# Fitting an antibody to a helix-turn-helix protein from Chengkuizengella

A lone proline, set in a short loop, stood out in an otherwise largely helical binding site. The target was a helix-turn-helix conjugative transposon-like domain-containing protein from Chengkuizengella, or possibly one domain of it.

Target sequence: MQKEGNSNHTSEDRYFLTLVEKAKTGDKESMNEILQLFEEDILKLIKYIPMPREDANQALITEFLSLILEEPKKN

The binder was an antibody Fv, numbered here sequentially along each chain.

Starting design: VH: QVQLVQSGAEVKKPGSSVKVSCKASGGSFSDYAYSWVRQAPGQGLEWMGGINLIYGTTNYAQKFQGRVTITADESTSTAYMELSSLRSEDTAVYYCARGGVIRPQLDFWGQGTLVTVSS VL: DIVMTQSPDSLAVSLGERATINCKSSQSLLNSNLGIDYLAWYQQKPGQPPKLLIYWADLRASGVPDRFSGSGSGTDFTLTISSLQAEDVAVYYCQQGYSSLYTFGQGTKVEIK

In silico complex, binder last:
């Protein structure tokens, strides 16, 4: 048992990193939970980004998750 | 907590129009897409069209193009579907359903509105 | 338009037995960058609106019992009810959300044998 001097770390940061690790393995529940955590922010960004209307949502969501997961957007 | 409440049943004559309303509560109305899905007696689900309120765009199934108009009123949080030139085969239950802009599946459905077209 | 075809049209299964419903799309529903298929399953009990069961091919919606599972990718998808209960008597629909022009399968009626 050990007590660390860094009391400012949050369990939210650790939980988020756990979601990212799971999502990198292809876990869709973790991917969905990441989208839920940022839902309001994503919707605000969608309104400002000039993209083709009919497929813009999925393209934006793909780029967002690729950035969060630090993965290439294309195969 | 999200709830979609539709207008009541209607009886219409052939050649007339019907406008069904769908009032949304429990969320930010303008952050979603709303679909209209109908079901004739004993038949399957048939997607008619939808409105994406983020982009203000509408899409209609080819079968209904030219007869259906889908609109929304943000001040009342209400989506509308108007079907014109009604025929007896348009007798059906009409559902509104909410889909996300992020997640397109239809996760909340209204109670349905029976529209009967008969002479 | 993406055509969704279900099989069988109807299915009679004994209580506690496995029910399997297939759905095939005329084109791929896969976002290959994310590994996500835009395929949903709905349950419709008599006299009720449809209810979302499964999205992204295999994720259960909130409150859906774990006897319901989805599988498949690309063009071929399956809904499995591992142990049929009396309350599972319903019509089941697959639906693609890959296109902005959504389409449903024709439905599969599940009954108790």
């Amino acid at each position: 048992m050990q007590k660390e001097g860094n009391s400012n770390h949050t369990s939210e940061d650790r939980y988020f990193l756990t979601l990212v690790e799971k999502a990198k393995t292809g876990d869709k529940e973790s991917m969905n939970e990441i989208l839920q955590l940022f839902e309001e922010d994503i919707l605000k960004l969608i309104k400002y980004i000039p993209m083709p209307r009919e497929d813009a949502n999925q393209a934006l969501i793909t780029e967002f998750l690729s950035l969060i997961l630090e993965e290439p957007k294309k195969n | 907590q999200v709830q979609l409440v539709q207008s009541g049943a209607e009886v219409k004559k052939p050649g007339s129009s019907v406008k069904v309303s769908c009032k949304a509560s429990g969320g930010s109305f303008s952050d979603y897409a709303y679909s209209w899905v109908r079901q004739a007696p004993g038949q399957g689900l048939e997607w008619m069209g939808g409105i994406n309120l983020i982009y203000g765009t509408t899409n209609y199934a080819q079968k209904f193009q030219g007869r259906v108009t889908i609109t929304a009123d943000e001040s009342t949080s209400t989506a509308y579907m108007e079907l014109s030139s009604l025929r007896s085969e348009d007798t059906a239950v009409y559902y509104c359903a909410r889909g996300g802009v992020i997640r397109p599946q239809l996760d909340f459905w209204g109670q349905g509105t029976l529209v009967t077209v008969s002479s | 338009d993406i055509v969704m075809t279900q099989s069988p049209d109807s299915l009679a299964v004994s209580l506690g037995e496995r029910a399997t419903i297939n759905c095939k799309s005329s084109q791929s529903l896969l976002n290959s960058n994310l590994g996500i298929d835009y395929l949903a399953w709905y349950q419709q009990k008599p006299g009720q609106p449809p209810k979302l069961l499964i999205y992204w091919a295999d994720l259960r919606a909130s409150g859906v019992p774990d006897r319901f599972s989805g599988s498949g990718s690309g063009t071929d998808f399956t809904l499995t009810i591992s142990s049929l209960q009396a309350e599972d008597v319903a019509v089941y629909y697959c639906q693609q959300g890959y296109s902005s022009l959504y389409t449903f399968g024709q439905g599969t009626k599940v009954e108790i044998k």

All structures and effects on binding below came from a structure prediction model, not from the bench.

At the start, the heavy-chain loops covered the target's Leu35, Ile42, Leu43 and Ile46 and reached Arg53, beside Pro52. The light-chain loops lay across two helical stretches, around Lys28 and Thr62. This design served as the first lead.

## Mutant 1

Heavy-chain Ile102Thr was paired with light-chain Ile36Leu. Ile102, in CDR-H3, had rested against target Leu35, Glu39, Ile42, Leu43 and Ile61, and Ile36, in CDR-L1, against Met31.

By the model, this mutant was less likely to bind, and it was dropped. Leu36 added target Lys28, but Thr102 lost Glu39 and Leu43. A smaller, polar residue probably suited that mostly hydrophobic patch poorly.

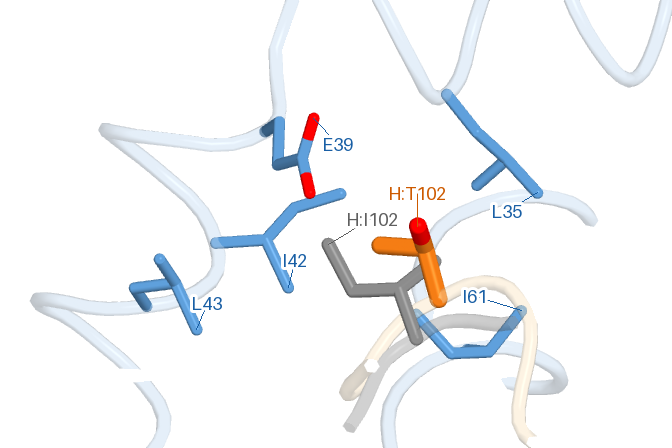
Heavy-chain Ile102Thr, with the old side chain gray, the new one orange, and target Leu35, Glu39, Ile42, Leu43 and Ile61 blue. Each close-up shows one of several predicted models, with close polar atoms joined by dashes; a bond that most other predictions lack is treated as absent in the text.

## Mutant 2

Heavy-chain Val101Thr/Arg103Tyr changed two CDR-H3 positions. Val101 had touched target Asn57 and made a backbone hydrogen bond to it, while Arg103 had hydrogen-bonded to Asn32 and formed a salt bridge with Glu39.

The model found binding about as likely as before, so the starting design stayed. Thr101 kept the backbone bond and reached Leu43 and Ile46; Tyr103 held Asn32 but gave up the salt bridge. The added packing may have offset that loss.

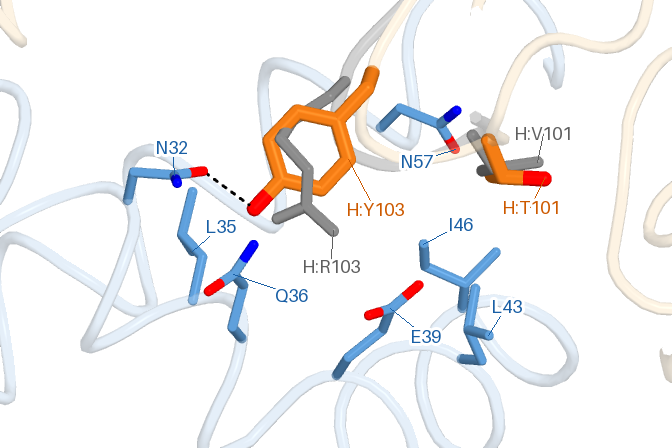
Heavy-chain Val101Thr/Arg103Tyr with target Asn32, Glu39, Leu43, Ile46 and Asn57.

## Mutant 3

Light-chain Leu34Asn/Trp56Asn replaced a CDR-L1 leucine lying on target Thr62 and Leu65, and a CDR-L2 tryptophan covering Lys28, Asn32 and Leu35, with a backbone hydrogen bond to Lys28.

Binding became far less likely in the prediction, and neither substitution was kept. The antibody could not be placed reliably, leaving no new contacts to interpret. Exchanging two hydrophobic side chains for small amides plausibly removed too much packing surface.

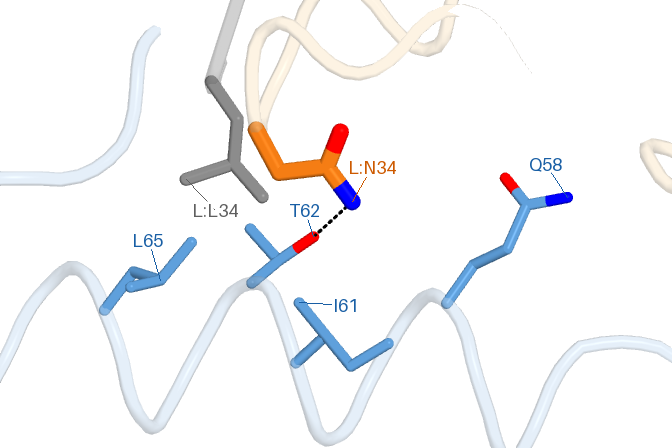
Light-chain Leu34Asn with target Gln58, Ile61, Thr62 and Leu65.

## Mutant 4

Heavy-chain Ile54Val/Arg103Asn altered the CDR-H2 isoleucine that touched target Ile46 and Lys47, and the arginine that engaged Asn32 and Glu39.

This mutant was more likely to bind, by the model, and became the current lead. Val54 settled on Leu43, Asn103 kept the Asn32 hydrogen bond, and heavy-chain Tyr55 gained contact with Asn57. The Glu39 salt bridge was apparently dispensable. Shorter side chains may have let the loops seat better, though neither could be credited alone.

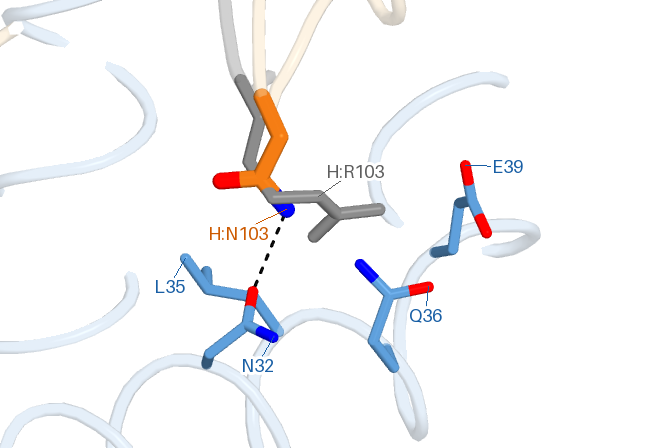
Heavy-chain Arg103Asn with target Asn32, Leu35, Gln36 and Glu39.

## Mutant 5

Light-chain Leu34Tyr/Ile36Asn reworked CDR-L1, where Leu34 had lain on target Thr62 and Leu65 and Ile36 only grazed Lys28 and Met31.

The model judged it less likely to bind than the current lead, which stood. Tyr34 added Met31 and Ile61, while Asn36 merely brushed Lys28. These contacts did not readily explain the decline; perhaps the ring fitted awkwardly, or an amide was unwelcome near methionine.

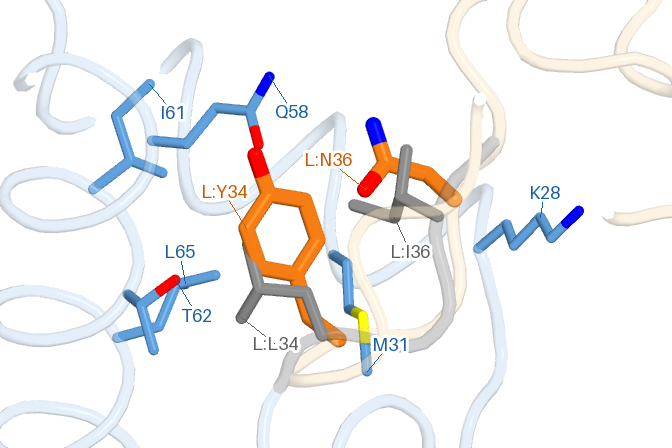
Light-chain Leu34Tyr/Ile36Asn with target Lys28, Met31, Ile61, Thr62 and Leu65.

## Mutant 6

Light-chain Ile36Phe/Ser100Thr changed the isoleucine skimming target Lys28 and Met31, along with a CDR-L3 serine that touched Glu54.

Predicted binding became more likely, making this the current lead. Phe36 lay against both Lys28 and Met31, Thr100 stayed on Glu54, and heavy-chain Asn52 also met that glutamate. The ring probably filled space that isoleucine had left open, although threonine may have contributed.

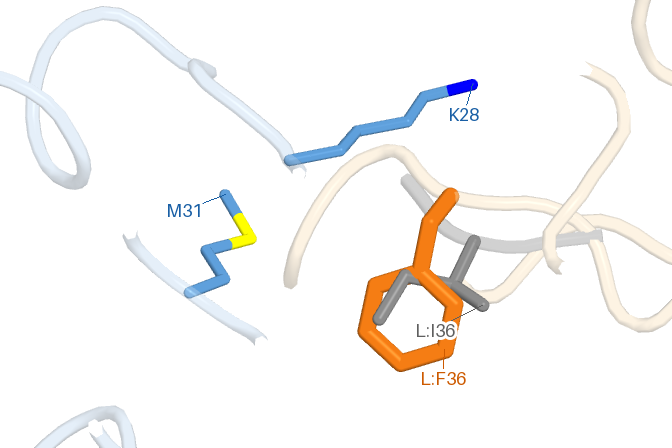
Light-chain Ile36Phe with target Lys28 and Met31.

## Mutant 7

Heavy-chain Asp31Gly came with the light-chain reversion Thr100Ser. Asp31, in CDR-H1, had touched target Leu43 and formed a salt bridge with Lys47; Thr100 had touched Glu54.

The pair was far less likely to bind, by the model, and was discarded. Ser100 still met Glu54, but Gly31 scarcely reached Leu43. Heavy-chain Val54 also lost Leu43, and neighbouring Tyr55 lost Pro52 and Arg53. Glycine, flexible and without a side chain, may have loosened this whole edge.

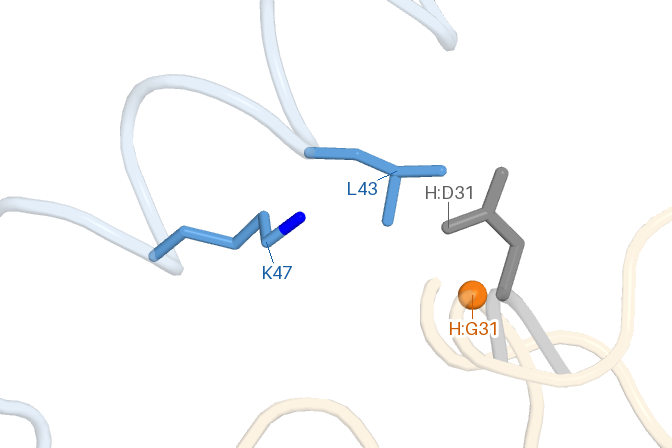
Heavy-chain Asp31Gly with target Leu43 and Lys47.

## Mutant 8

Heavy-chain Asn103Thr was combined with Tyr55Ser in the light-chain framework. Both old residues had hydrogen-bonded to target Asn32, and the tyrosine had also leaned on it.

In the model, binding was much less likely, so the current lead remained. Thr103 bonded to Glu39 instead, and Ser55 made no consistent contact. Light-chain Trp56 picked up a bond to Asn32 but lost Leu35. Removing both original hydrogen bonds to Asn32 was the likely cost.

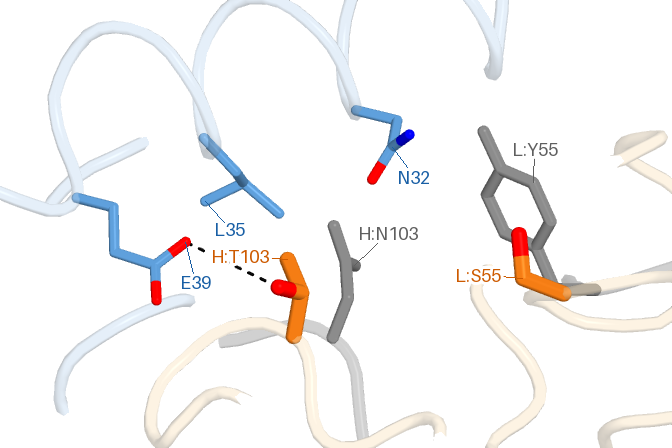
Heavy-chain Asn103Thr and light-chain Tyr55Ser with target Asn32, Leu35 and Glu39.

## Mutant 9

Heavy-chain Ile102Val accompanied light-chain Tyr38Phe. Ile102 had contacted target Leu35, Glu39, Ile42 and Ile61, while Tyr38, in CDR-L1, had rested on Gln58.

These conservative substitutions left the antibody far less likely to bind, by the model, and were set aside. Val102 retained only Leu35 and Ile42, whereas Phe38 kept Gln58 and added Ile61. As with threonine, position 102 seemed to miss isoleucine's reach, though the lost tyrosine hydroxyl could also have mattered.

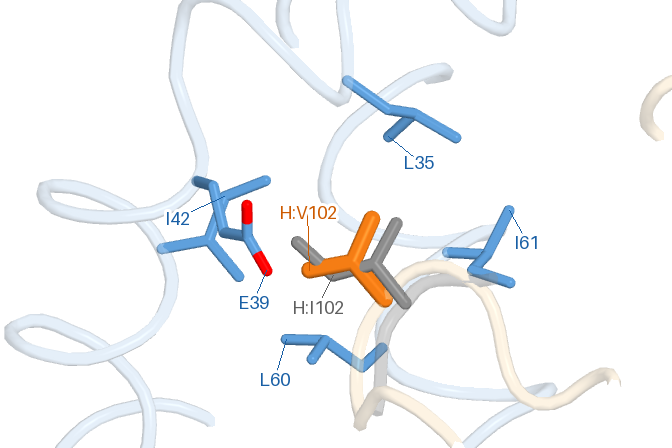
Heavy-chain Ile102Val with target Leu35, Glu39, Ile42 and Ile61.

## Mutant 10

Heavy-chain Asn59Lys was joined by light-chain Leu34Trp. In the current lead, Asn59 of CDR-H2 hydrogen-bonded to target Glu54, and Leu34 covered Thr62 and Leu65.

The model rated binding far less likely, and the lead was unchanged. Despite its complementary charge, Lys59 hardly met Glu54. Trp34 spread onto Met31, Ser66 and Leu69 and bonded to the Thr62 backbone. The lost Glu54 bond, excess bulk at position 34, or both may have outweighed that extra surface.

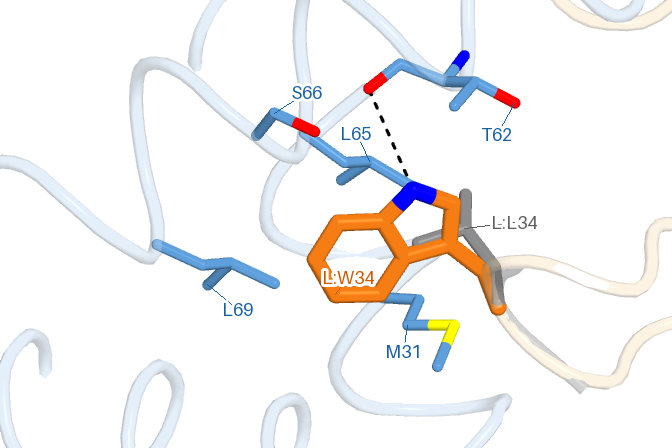
Light-chain Leu34Trp with target Met31, Thr62, Leu65, Ser66 and Leu69.

## Mutant 11

Heavy-chain Tyr55Arg was paired with light-chain Gly97Tyr. The CDR-H2 tyrosine had lain against target Ile46, Pro52, Arg53, Glu54 and Asn57, hydrogen-bonding to the last. Gly97, in CDR-L3, had just brushed Gln58.

Less likely to bind by the model, this mutant was not carried forward. Arg55 kept Ile46 and bonded to the backbones of Ile46, Ile49 and Met51, while Tyr97 found no stable partner. Heavy-chain Asn52 lost Glu54. The new bonds apparently could not replace the ring's fit against the target loop.

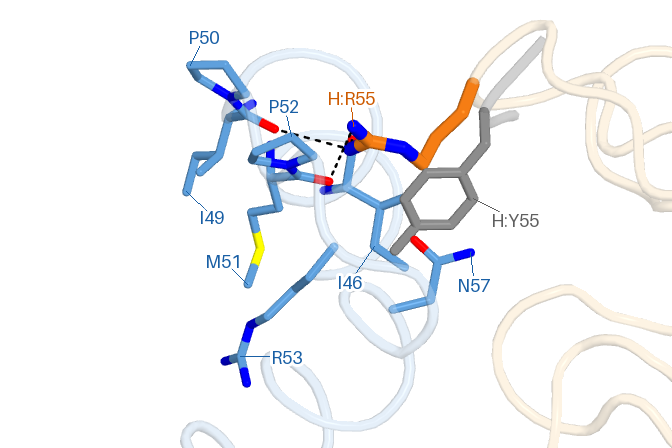
Heavy-chain Tyr55Arg with target Ile46, Ile49, Met51, Pro52, Arg53 and Asn57.

## Mutant 12

Heavy-chain Asn59Ile and light-chain Thr100Lys changed two neighbours of target Glu54. Asn59 had hydrogen-bonded to it, and Thr100 had rested against it.

Predicted binding was far less likely, and both were dropped. Ile59 had no lasting contact, while Lys100 touched Glu54 without forming a salt bridge. Together with mutant 10, this suggested that a well-placed hydrogen bond suited the glutamate better than nearby positive charge.

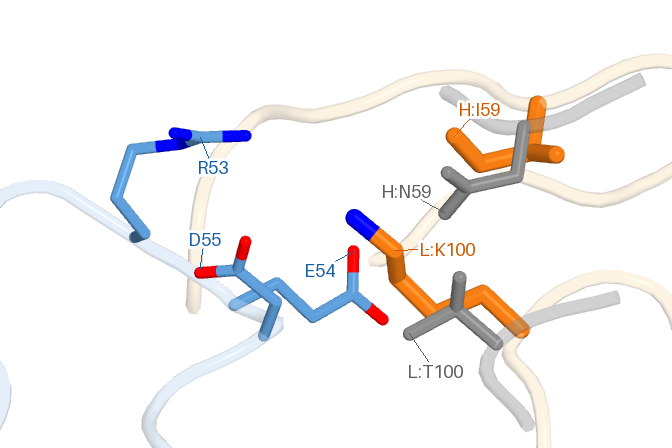
Heavy-chain Asn59Ile and light-chain Thr100Lys with target Arg53, Glu54 and Asp55.

## Mutant 13

Heavy-chain Val101Ile came with light-chain Asn33Val. Val101 had touched target Leu43 and made its backbone bond to Asn57; Asn33, in CDR-L1, had touched Thr62.

The model found this mutant more likely to bind, and it became the current lead. Both new residues kept the old partners. Light-chain Trp56 regained packing against Lys28, while heavy-chain Asp31 lost its Lys47 salt bridge. The contacts offered no clear explanation, though burying more nonpolar surface may have helped.

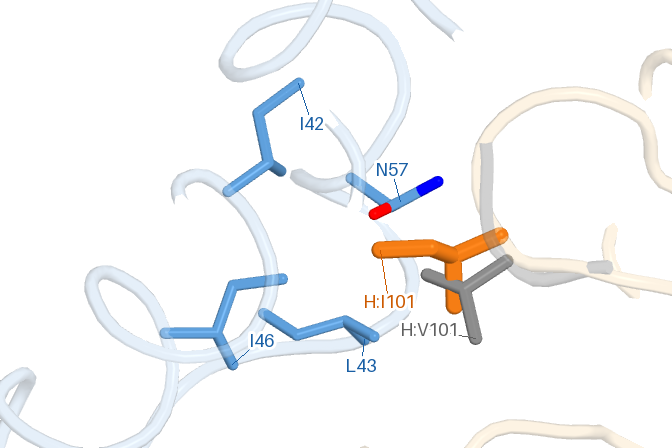
Heavy-chain Val101Ile with target Ile42, Leu43, Ile46 and Asn57.

## Mutant 14

Heavy-chain Asn52Tyr/Tyr55Trp enlarged two CDR-H2 residues. Asn52 had hydrogen-bonded to target Glu54, and Tyr55 had spanned Ile46, Pro52 through Glu54, and Asn57.

By the model, binding became far less likely, so the lead held. Tyr52 made no dependable contact, Trp55 kept only Ile46, and heavy-chain Thr57 and Asn59 both lost their bonds to Glu54. The larger rings probably pushed CDR-H2 away from that glutamate.

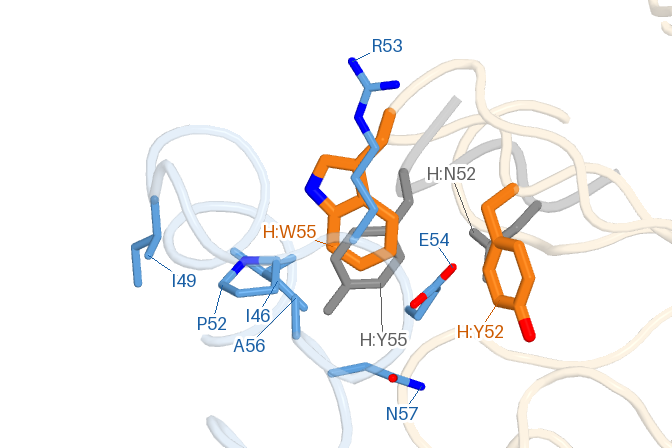
Heavy-chain Asn52Tyr/Tyr55Trp with target Ile46, Pro52, Arg53, Glu54 and Asn57.

## Mutant 15

Heavy-chain Tyr55Asn was combined with light-chain Asn31Thr. The tyrosine had made the same contacts from target Ile46 to Asn57, and Asn31, in CDR-L1, had hydrogen-bonded to Thr62.

This mutant was far less likely to bind in the model and was rejected. The antibody shifted on the target, with Asn55 only grazing Ile46 and Thr31 meeting Gln58. Heavy-chain Asn52 and Thr57 lost their Glu54 bonds. The tyrosine may have set the antibody's position, although the lost Thr62 bond could share the blame.

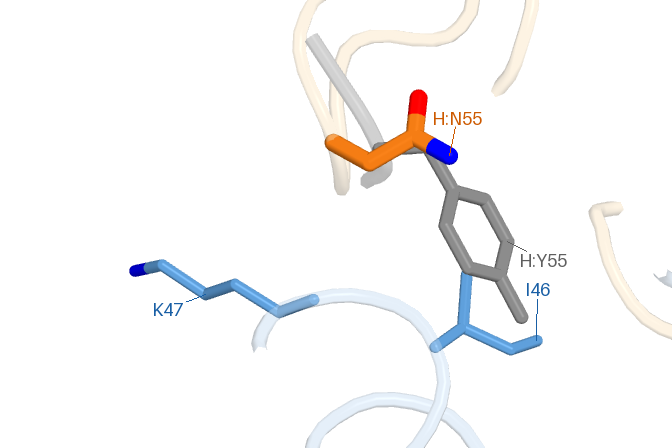
Heavy-chain Tyr55Asn with target Ile46 and Lys47, the old binder superimposed on the new pose.

## The final design and what the target wanted

Mutant 13 was the overall best, with a confidently predicted interface, and was far more likely to bind than the start, by the model. It carried heavy-chain Ile54Val/Val101Ile/Arg103Asn and light-chain Asn33Val/Ile36Phe/Ser100Thr.

Final design: VH: QVQLVQSGAEVKKPGSSVKVSCKASGGSFSDYAYSWVRQAPGQGLEWMGGINLVYGTTNYAQKFQGRVTITADESTSTAYMELSSLRSEDTAVYYCARGGIINPQLDFWGQGTLVTVSS VL: DIVMTQSPDSLAVSLGERATINCKSSQSLLNSVLGFDYLAWYQQKPGQPPKLLIYWADLRASGVPDRFSGSGSGTDFTLTISSLQAEDVAVYYCQQGYSTLYTFGQGTKVEIK

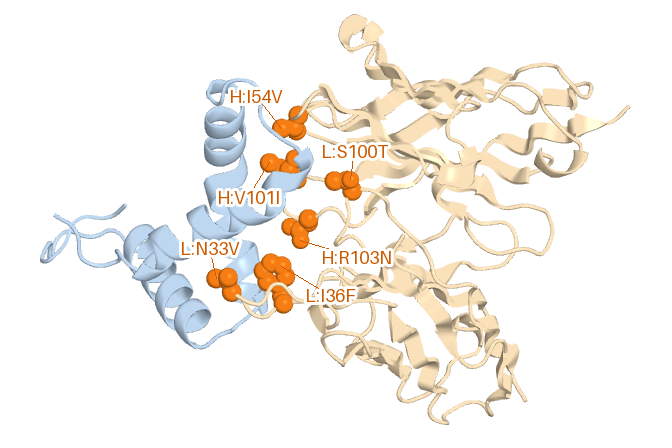
The final complex, with the target pale blue, the binder pale orange, and side chains that differ from the start as orange spheres.

Because substitutions always came in pairs, individual preferences remained inferences. On the heavy-chain side, the predictions favored isoleucines at 101 and 102 against target Leu35, Ile42 and Leu43, with Asp31 and Val54 also meeting Leu43. They favored tyrosine at 55 against the target's Pro52 loop and Asn57, and small, neutral hydrogen-bond donors at 52, 57 and 59 around Glu54.

On the light-chain side, they favored nonpolar packing: Val33 and Leu34 on target Thr62, and aromatic Phe36 and Trp56 near Lys28. Target Asn32 appeared best served by hydrogen bonds from both light-chain Tyr55 and heavy-chain Asn103.

The predictions disfavored designs that shortened heavy-chain Ile102, replaced either chain's Tyr55, put glycine at heavy-chain 31, swapped light-chain Leu34 for an amide or a ring, or brought lysine or bulky residues around target Glu54. Overall, they favored close fit and intact hydrogen bonds over added size or charge.